The target is a DUF2513 domain-containing protein from Enterobacteriaceae. Its binding site is formed mainly by two helical stretches in the C-terminal half of the chain, together with the loops that follow them. The binder is a 118-residue nanobody. All structures and outcomes here are computed, and none has been measured.

Target sequence: MKIDYDYLKEVLSTFLTSDKPYITIRDLGFYEKNQEDLSKLIFHLTLLVDQGIIRDRELKYSSFEDITGIYFSGDGILHGGECDIVLTSEGHDFAMALSQNPILERIKKDFSEAPMAAAKQIATKLFAKILHDKLGLE

Starting binder: EVQLVESGGGLVQAGGSLRLSCAASGFTLNIYFMGWYRQAPGKQRVVVASITLGGIPMYPDSVKGRFTISRDNAKNTVYLQMNSLKPEDTAVYYCAKVDSLDSSSFHWGQGTQVTVSS

Predicted complex (target, then binder):
């Protein structure tokens, strides 16, 4: 499955627009998704956990299952419990970077085949430059 | 109450180095955008370093390679290492906490004087 940066922007915007410092998989529509949409969500959440973009609210866990509440039971059935999920500080930088249309379009055009770690690094560096230039215009 | 206290300024000869400190209280340092600014006599206050939530630093070309912003979360302190100082770097240096990304709302420290003699 290819990384969908439009989809990542949408998932990350759920964190940015929340009135709470956290979300759960319910806020991402986990319980209403068909199998195809669920596979897409799980793939992208796996990437976000792997890259340190999201974590559990208490910062206790590092596993996908403990952070998200999503797991396969011993019978092979997919389950989802509601765990409180937060953006990390690095995750917030990335979410804000993808919310900038020029950065999102640059990643889609020039980094669609790159490892996500490389795309994350470039996106957040471009965001840091926009931030610095904005602070300098005061 | 949010407080920022700068220290480490002083008189130094050109080519010298100084390390500025900004002790923060009343907030958790690493969840805000932070910056160092300077104001020379008769000039506007300008940014000389910024740091993102994730710790990514940026600098204007005038100080790039000479200045380094860093933070120590355990001490709730932001630093500015200034190397290869020039008389043009003479200014009052301010630490800033950015309260909102889209507003001009900041918390400032009191400033610390840096004077670079030729």
């Amino acid at each position: 499955m290819k990384i969908d940066y439009d989809y990542l922007k949408e998932v990350l915007s759920t964190f940015l627009t929340s009135d709470k410092p956290y979300i759960t998989i319910r806020d991402l529509g986990f319980y209403e998704k068909n199998q195809e949409d669920l596979s897409k969500l799980i793939f992208h959440l796996t990437l976000l956990v792997d890259q340190g973009i999201i974590r559990d609210r208490e910062l206790k866990y590092s596993s996908f299952e403990d952070i998200t509440g999503i797991y396969f039971s011993g019978d092979g059935i997919l389950h989802g419990g509601e765990c409180d999920i937060v953006l990390t500080s690095e995750g917030h930088d990335f979410a804000m970077a993808l919310s900038q249309n020029p950065i999102l379009e640059r990643i889609k055009k020039d980094f669609s085949e790159a490892p996500m770690a490389a795309a994350k690094q470039i996106a957040t560096k471009l965001f840091a430059k926009i931030l610095h230039d904005k602070l300098g215009l005061e | 109450e949010v407080q920022l206290v700068e220290s480490g300024g002083g008189l130094v000869q050109a080519g010298g180095s100084l390390r500025l400190s900004c002790a923060a209280s009343g907030f958790t340092l690493n969840i805000y955008f932070m910056g160092w600014y300077r104001q020379a006599p008769g000039k506007q206050r300008v940014v000389v370093a910024s740091i993102t939530l994730g710790g990514i630093p940026m600098y204007p070309d005038s100080v790039k390679g000479r200045f380094t912003i860093s933070r120590d979360n355990a001490k709730n302190t932001v630093y500015l290492q200034m190397n290869s100082l020039k008389p043009e770097d003479t200014a009052v240096y301010y630490c800033a906490k950015v309260d909102s990304l889209d507003s001009s709302s900041f918390h400032w420290g009191q400033g610390t004087q840096v004077t670079v003699s030729s």

In the starting model, the binder's CDR2 lies against target Asp93, Ala128 and His132, CDR1 meets target Met96 and Phe127, and CDR3 covers target Leu131 and Leu135. Each variant is built on and compared with the baseline, the best design up to that point.

Applied to the baseline, Phe33→Val + Ser50→Leu + Ser104→Asn strongly disfavors predicted binding. No reliable pose emerges. In the baseline, binder Phe33 rests on target Met96, Phe127 and Leu131, and binder Ser50 hydrogen-bonds to target His132, while binder Ser104 is peripheral. Valine would cover less surface and a leucine side chain cannot hydrogen-bond, so either may contribute.

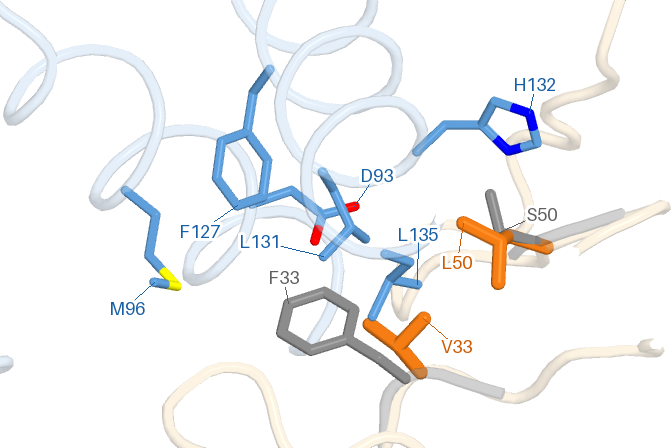
Phe33→Val + Ser50→Leu is laid onto the baseline pose near target Met96, Phe127 and His132, with old side chains gray, new ones orange and target residues blue. Only one of the repeated predictions is pictured each time, with dashes for its possible hydrogen bonds; some don't hold up in repeat predictions, and the text doesn't count them.

Predicted binding after Leu53→Ser + Asp102→Glu improves. In CDR2, Leu53 lies against target Ser89 and His92. Serine keeps the backbone hydrogen bond to target Asp93 and adds bonds to that residue and the Ser89 backbone, suggesting that a small hydroxyl suits this polar patch. The pose shifts, and CDR3 position 102 loses its salt bridge with target Lys134. Both edits carry forward, their separate effects unresolved.

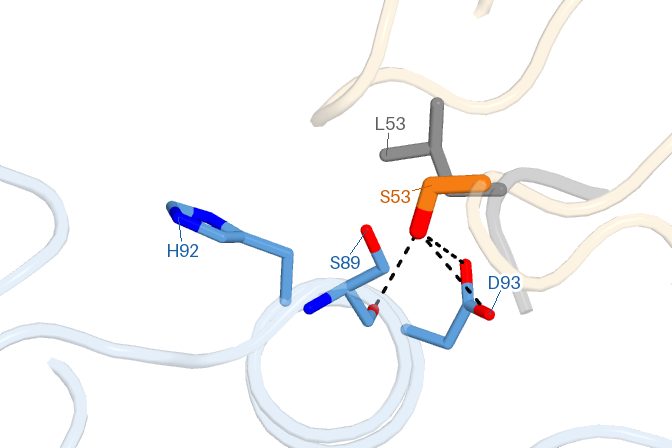
Leu53→Ser is shown with target Ser89, His92 and Asp93.

For the binder carrying Ile31→Arg + Met58→Tyr + Ser100→Gln, modelled association is strongly disfavored relative to the baseline. Its placement is uncertain. Baseline Ile31 contacts target His92, and Met58 in CDR2 spans target Ala128, Lys129 and His132, whereas Ser100 in CDR3 only grazes the site. All three replacements are larger, so crowding is possible.

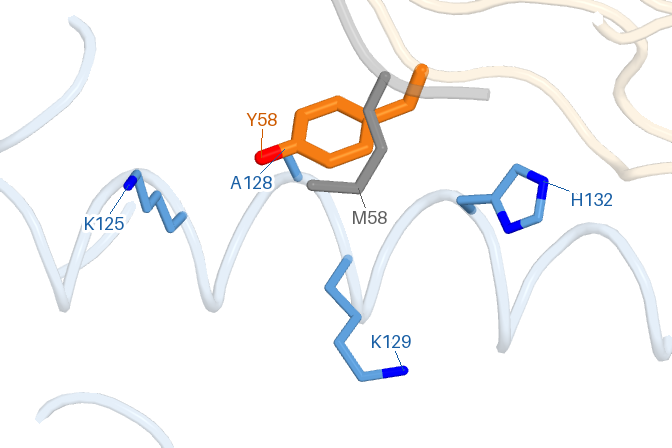
Met58→Tyr is shown with target Ala128, Lys129 and His132.

Asn30→Ser + Phe106→Trp produces tighter predicted binding than the baseline. Position 30 in CDR1 bonds to target Ser89 through its backbone with either side chain. In CDR3, tryptophan keeps phenylalanine's contact with target Leu131 and also reaches Leu137, so greater nonpolar burial may contribute. Both edits enter the baseline.

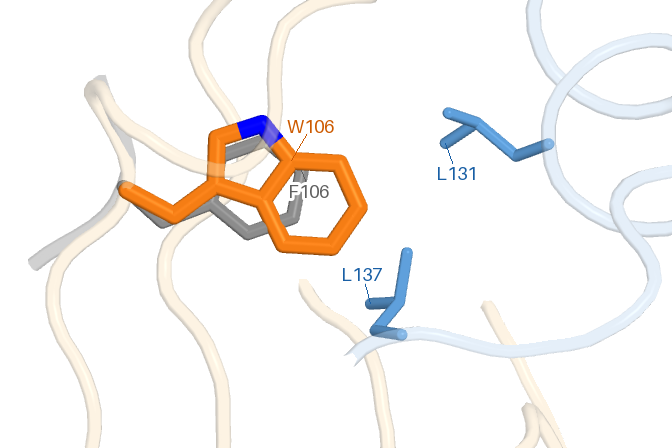
Phe106→Trp is shown with target Leu131 and Leu137.

Applied to this baseline, Ile31→Gln + Tyr59→Ile strongly disfavors computed binding. The local contacts do not explain why: binder residue 31 still meets target His92, and residue 59 still skims target His132. Elsewhere, target Leu137 loses contact with binder Tyr37 and Ser103 and its backbone hydrogen bond with binder Arg45.

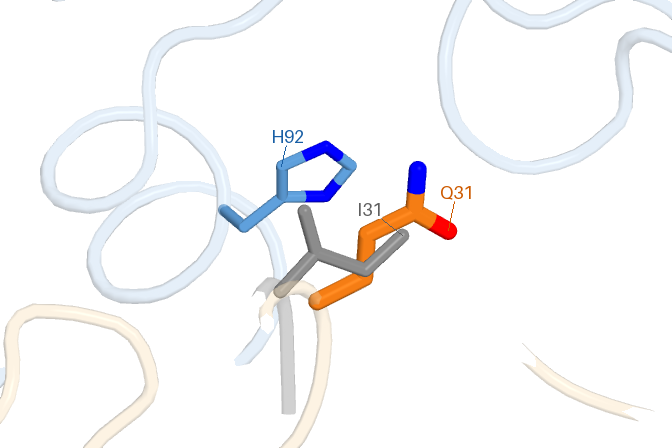
Ile31→Gln is shown beside target His92.

Modelled binding after Ile31→Gln + Ser53→Gln + Val98→Trp deteriorates sharply. The complex has no dependable geometry. Glutamine may be too long to reproduce the side-chain bond from binder Ser53 to target Asp93, and tryptophan may overfill the space where Val98 of CDR3 meets target Phe127. The repeated edit at position 31 may also contribute.

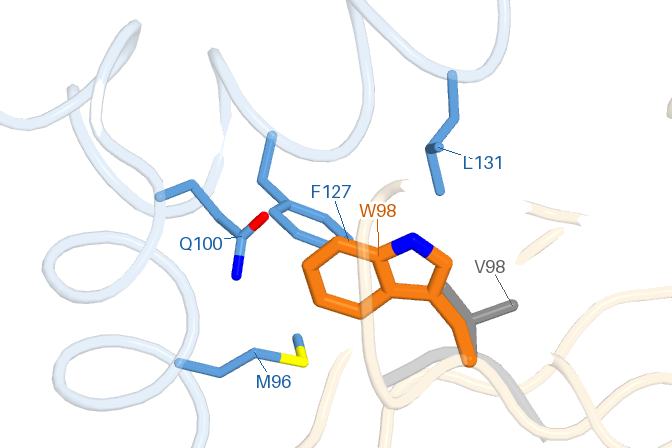
Val98→Trp is laid onto the baseline pose near target Met96, Gln100, Phe127 and Leu131.

For the binder carrying Phe33→Pro + Leu101→Tyr, predicted association is strongly disfavored. Phe33 in CDR1 covers target Met96, Phe127, Ala128 and Leu131, of which proline retains only Leu131. In CDR3, tyrosine contacts target Phe127, Leu131 and Lys134 but lacks leucine's backbone hydrogen bonds to target Gln100 and Lys134. The pose shifts and contacts with target Leu137 are lost, apparently without enough compensation.

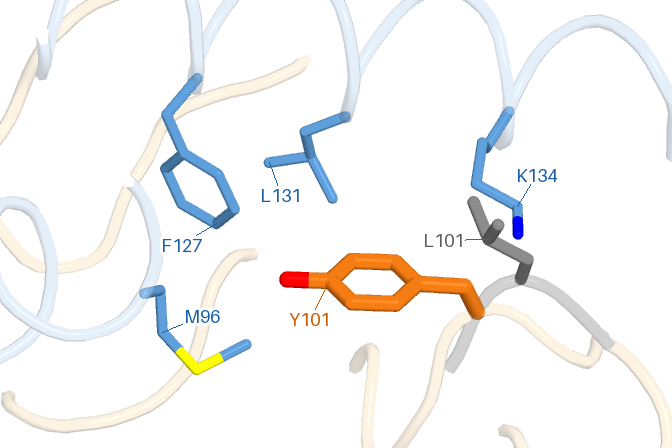
Leu101→Tyr is shown near target Met96, Phe127, Leu131 and Lys134, with the old binder laid onto the new pose.

Leu101→Tyr + Glu102→Asp produces much looser predicted binding than the baseline. The binder cannot be placed reliably. Its Glu102 has no persistent partner, whereas its Leu101 nests among target Gln100, Ile103, Phe127, Ile130 and Leu131. The larger ring may fit poorly there with the rest of this CDR3.

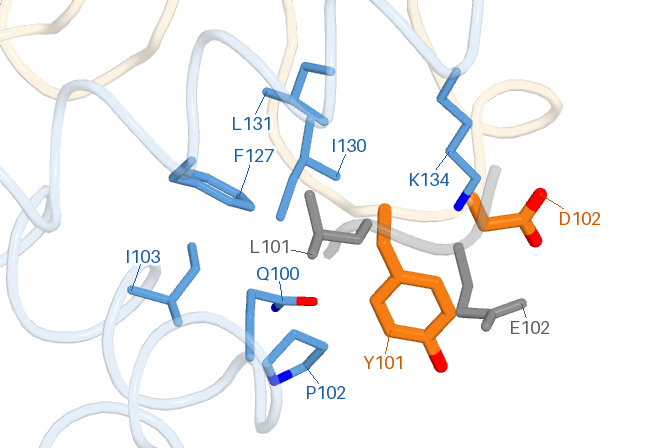
Leu101→Tyr + Glu102→Asp is shown with target Gln100, Ile103, Phe127 and Lys134.

Applied to the baseline, Thr52→Ser + Gly54→Glu + Ser100→Asp strongly disfavors modelled binding. No clear pose results. In the baseline CDR2, Thr52 touches target Thr124 and the Gly54 backbone bonds to target Asp93; binder Ser100 makes only glancing contact. Glutamate at 54 would bring bulk and like charge beside that aspartate, a plausible but unisolated cause.

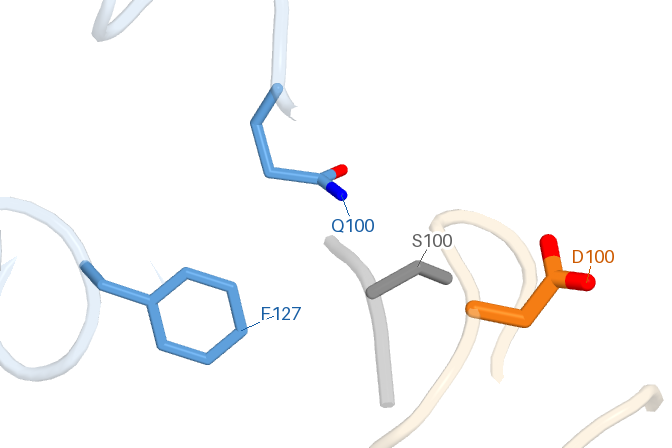
Ser100→Asp is laid onto the baseline pose near target Gln100 and Phe127.

Computed binding after Ser100→Gly + Ser103→Asp deteriorates. Binder residue 100 remains marginal, while residue 103 moves from target Leu137 to Leu135, and framework contacts with target Gly136 and Leu137 disappear. A new salt bridge from binder Glu102 to target Lys134 does not compensate. A more flexible CDR3, or a charge against leucine, may be costly.

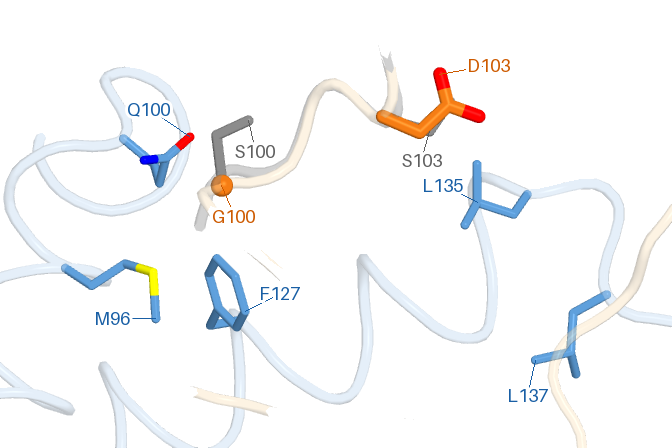
Ser100→Gly + Ser103→Asp is shown with target Met96, Gln100, Leu135 and Leu137.

For the binder carrying Asp99→Phe + Leu101→Ile, expected association is strongly disfavored. The pose is unresolved. Baseline Asp99 only brushes target Met96 and Gln100, but Leu101 in the same loop supplies both nonpolar contact and backbone hydrogen bonds. An added ring or a β-branched side chain could distort this arrangement.

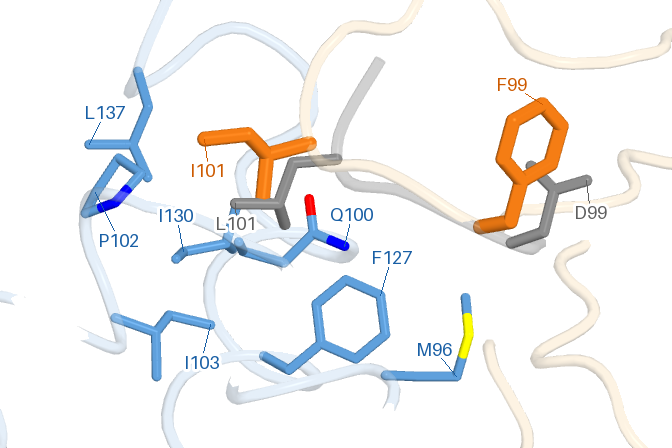
Asp99→Phe + Leu101→Ile is shown with target Met96, Gln100, Ile103 and Phe127.

Thr52→Asn + Met58→Asp produces much looser modelled binding. No trustworthy complex is obtained. Aspartate is short and charged, and probably cannot replace methionine's flexible nonpolar reach across target Ala128, Lys129 and His132. Asparagine may also disturb the CDR2 contact with target Thr124.

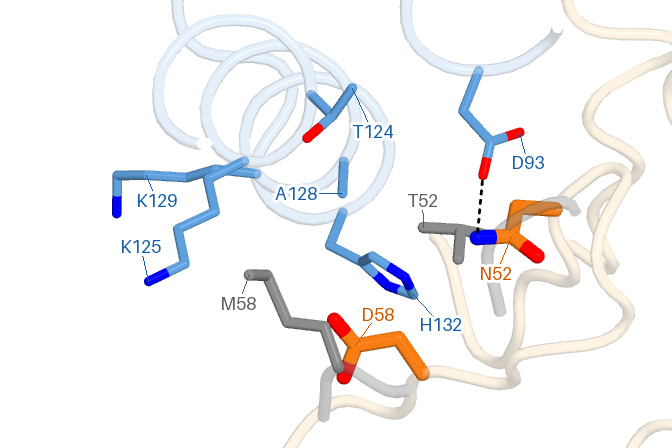
Thr52→Asn + Met58→Asp is shown with target Asp93, Thr124, Ala128 and His132.

Applied to the baseline, Phe33→Pro + Leu101→Tyr + Trp106→Leu favors predicted binding. Binder Pro33 again contacts only target Leu131, and binder Leu106 gives up tryptophan's contacts, merely grazing target Leu135. In the shifted pose, however, binder Tyr101 lies against target Met96, Gln100, Phe127, Leu131 and Lys134 and keeps the backbone bond to Lys134. Only Trp106→Leu separates this variant from the much poorer Phe33→Pro + Leu101→Tyr, so it makes the difference in this background, perhaps by giving CDR3 room to seat the tyrosine. All three edits carry forward.

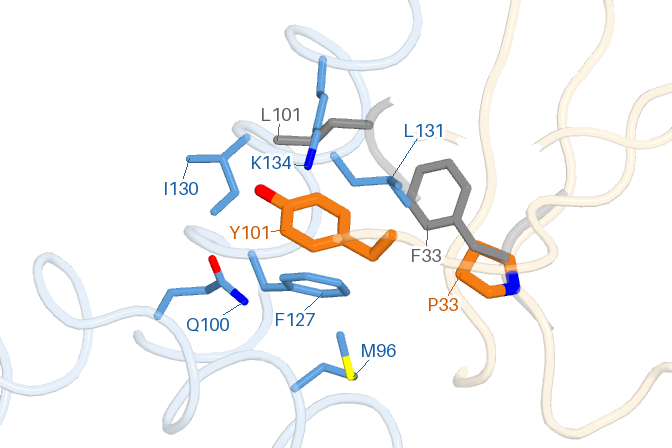
Phe33→Pro + Leu101→Tyr is shown near target Met96, Phe127, Leu131 and Lys134, with the old binder laid onto the new pose.

Predicted binding after Met58→Tyr + Tyr101→Leu deteriorates. Tyrosine at 58 touches the same target residues as methionine. Leucine at 101 no longer reaches target Met96 or Gln100, and binder Glu102 loses its backbone bond to target Lys134. This points to position 101, although the edits are not tested separately.

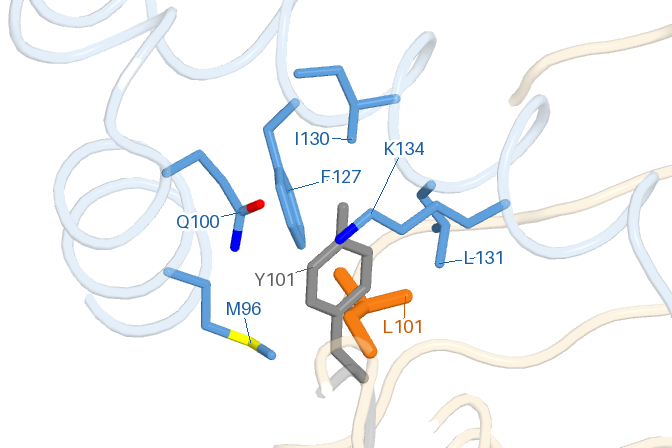
Tyr101→Leu is shown with target Met96, Gln100, Phe127 and Lys134.

For the binder carrying Gly54→Arg + Ile56→Ala, computed association is strongly disfavored. The model settles on no convincing pose. Alanine would shrink the contact of binder Ile56 with target Thr124 and Ala128. Arginine could in principle pair with target Asp93, yet variants with either charge at 54 fare badly, suggesting a need for glycine's size or backbone freedom.

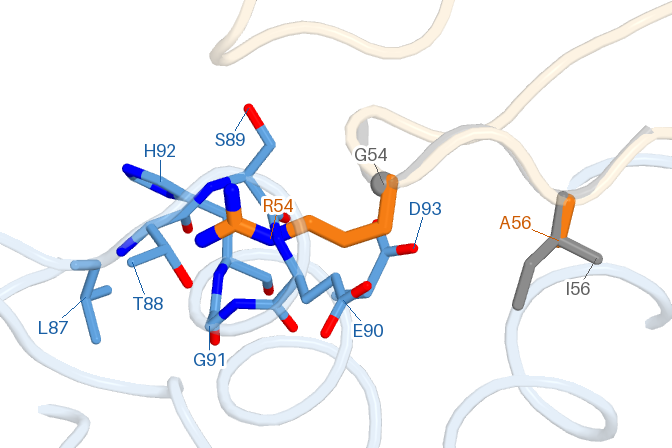
Gly54→Arg + Ile56→Ala is laid onto the baseline pose near target Ser89, Glu90, His92 and Asp93.

The best design overall is the starting binder with Asn30→Ser + Phe33→Pro + Leu53→Ser + Leu101→Tyr + Asp102→Glu + Phe106→Leu. Its predicted binding is far better than the start's, and its interface is modelled with confidence.

Final binder: EVQLVESGGGLVQAGGSLRLSCAASGFTLSIYPMGWYRQAPGKQRVVVASITSGGIPMYPDSVKGRFTISRDNAKNTVYLQMNSLKPEDTAVYYCAKVDSYESSSLHWGQGTQVTVSS

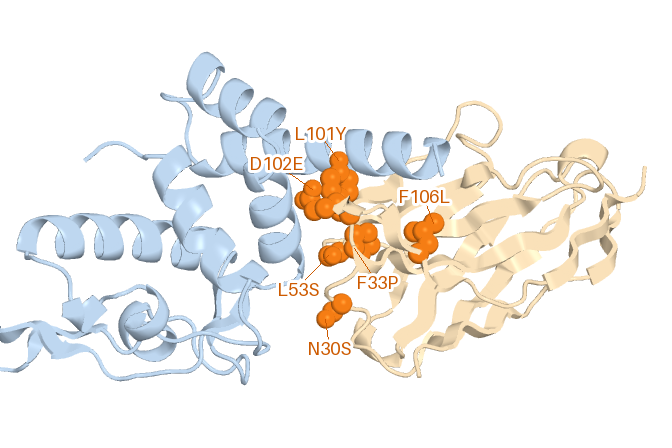
The whole final complex is shown with the target pale blue, the binder pale orange and side chains that differ from the start as orange spheres.

Against this target, the predictions favor a compact CDR2 turn, with binder Thr52, Ser53 and Gly54 hydrogen-bonding to target Asp93 and binder Ser50 to target His132. Along the target helix from Thr124 to Leu135, they favor nonpolar contact from binder Pro33, Val47, Ile56, Met58 and Val98, supported by framework Tyr37. In CDR3 they favor tyrosine at 101, bridging target Met96 and Phe127, when it comes with proline at 33 and leucine at 106.

They disfavor keeping tryptophan at 106 alongside that proline and tyrosine. On the weaker evidence of combined edits, they also disfavor large charged residues at binder position 54, aspartate at 58, long polar side chains at 31, and bulky rings at 98 or 99.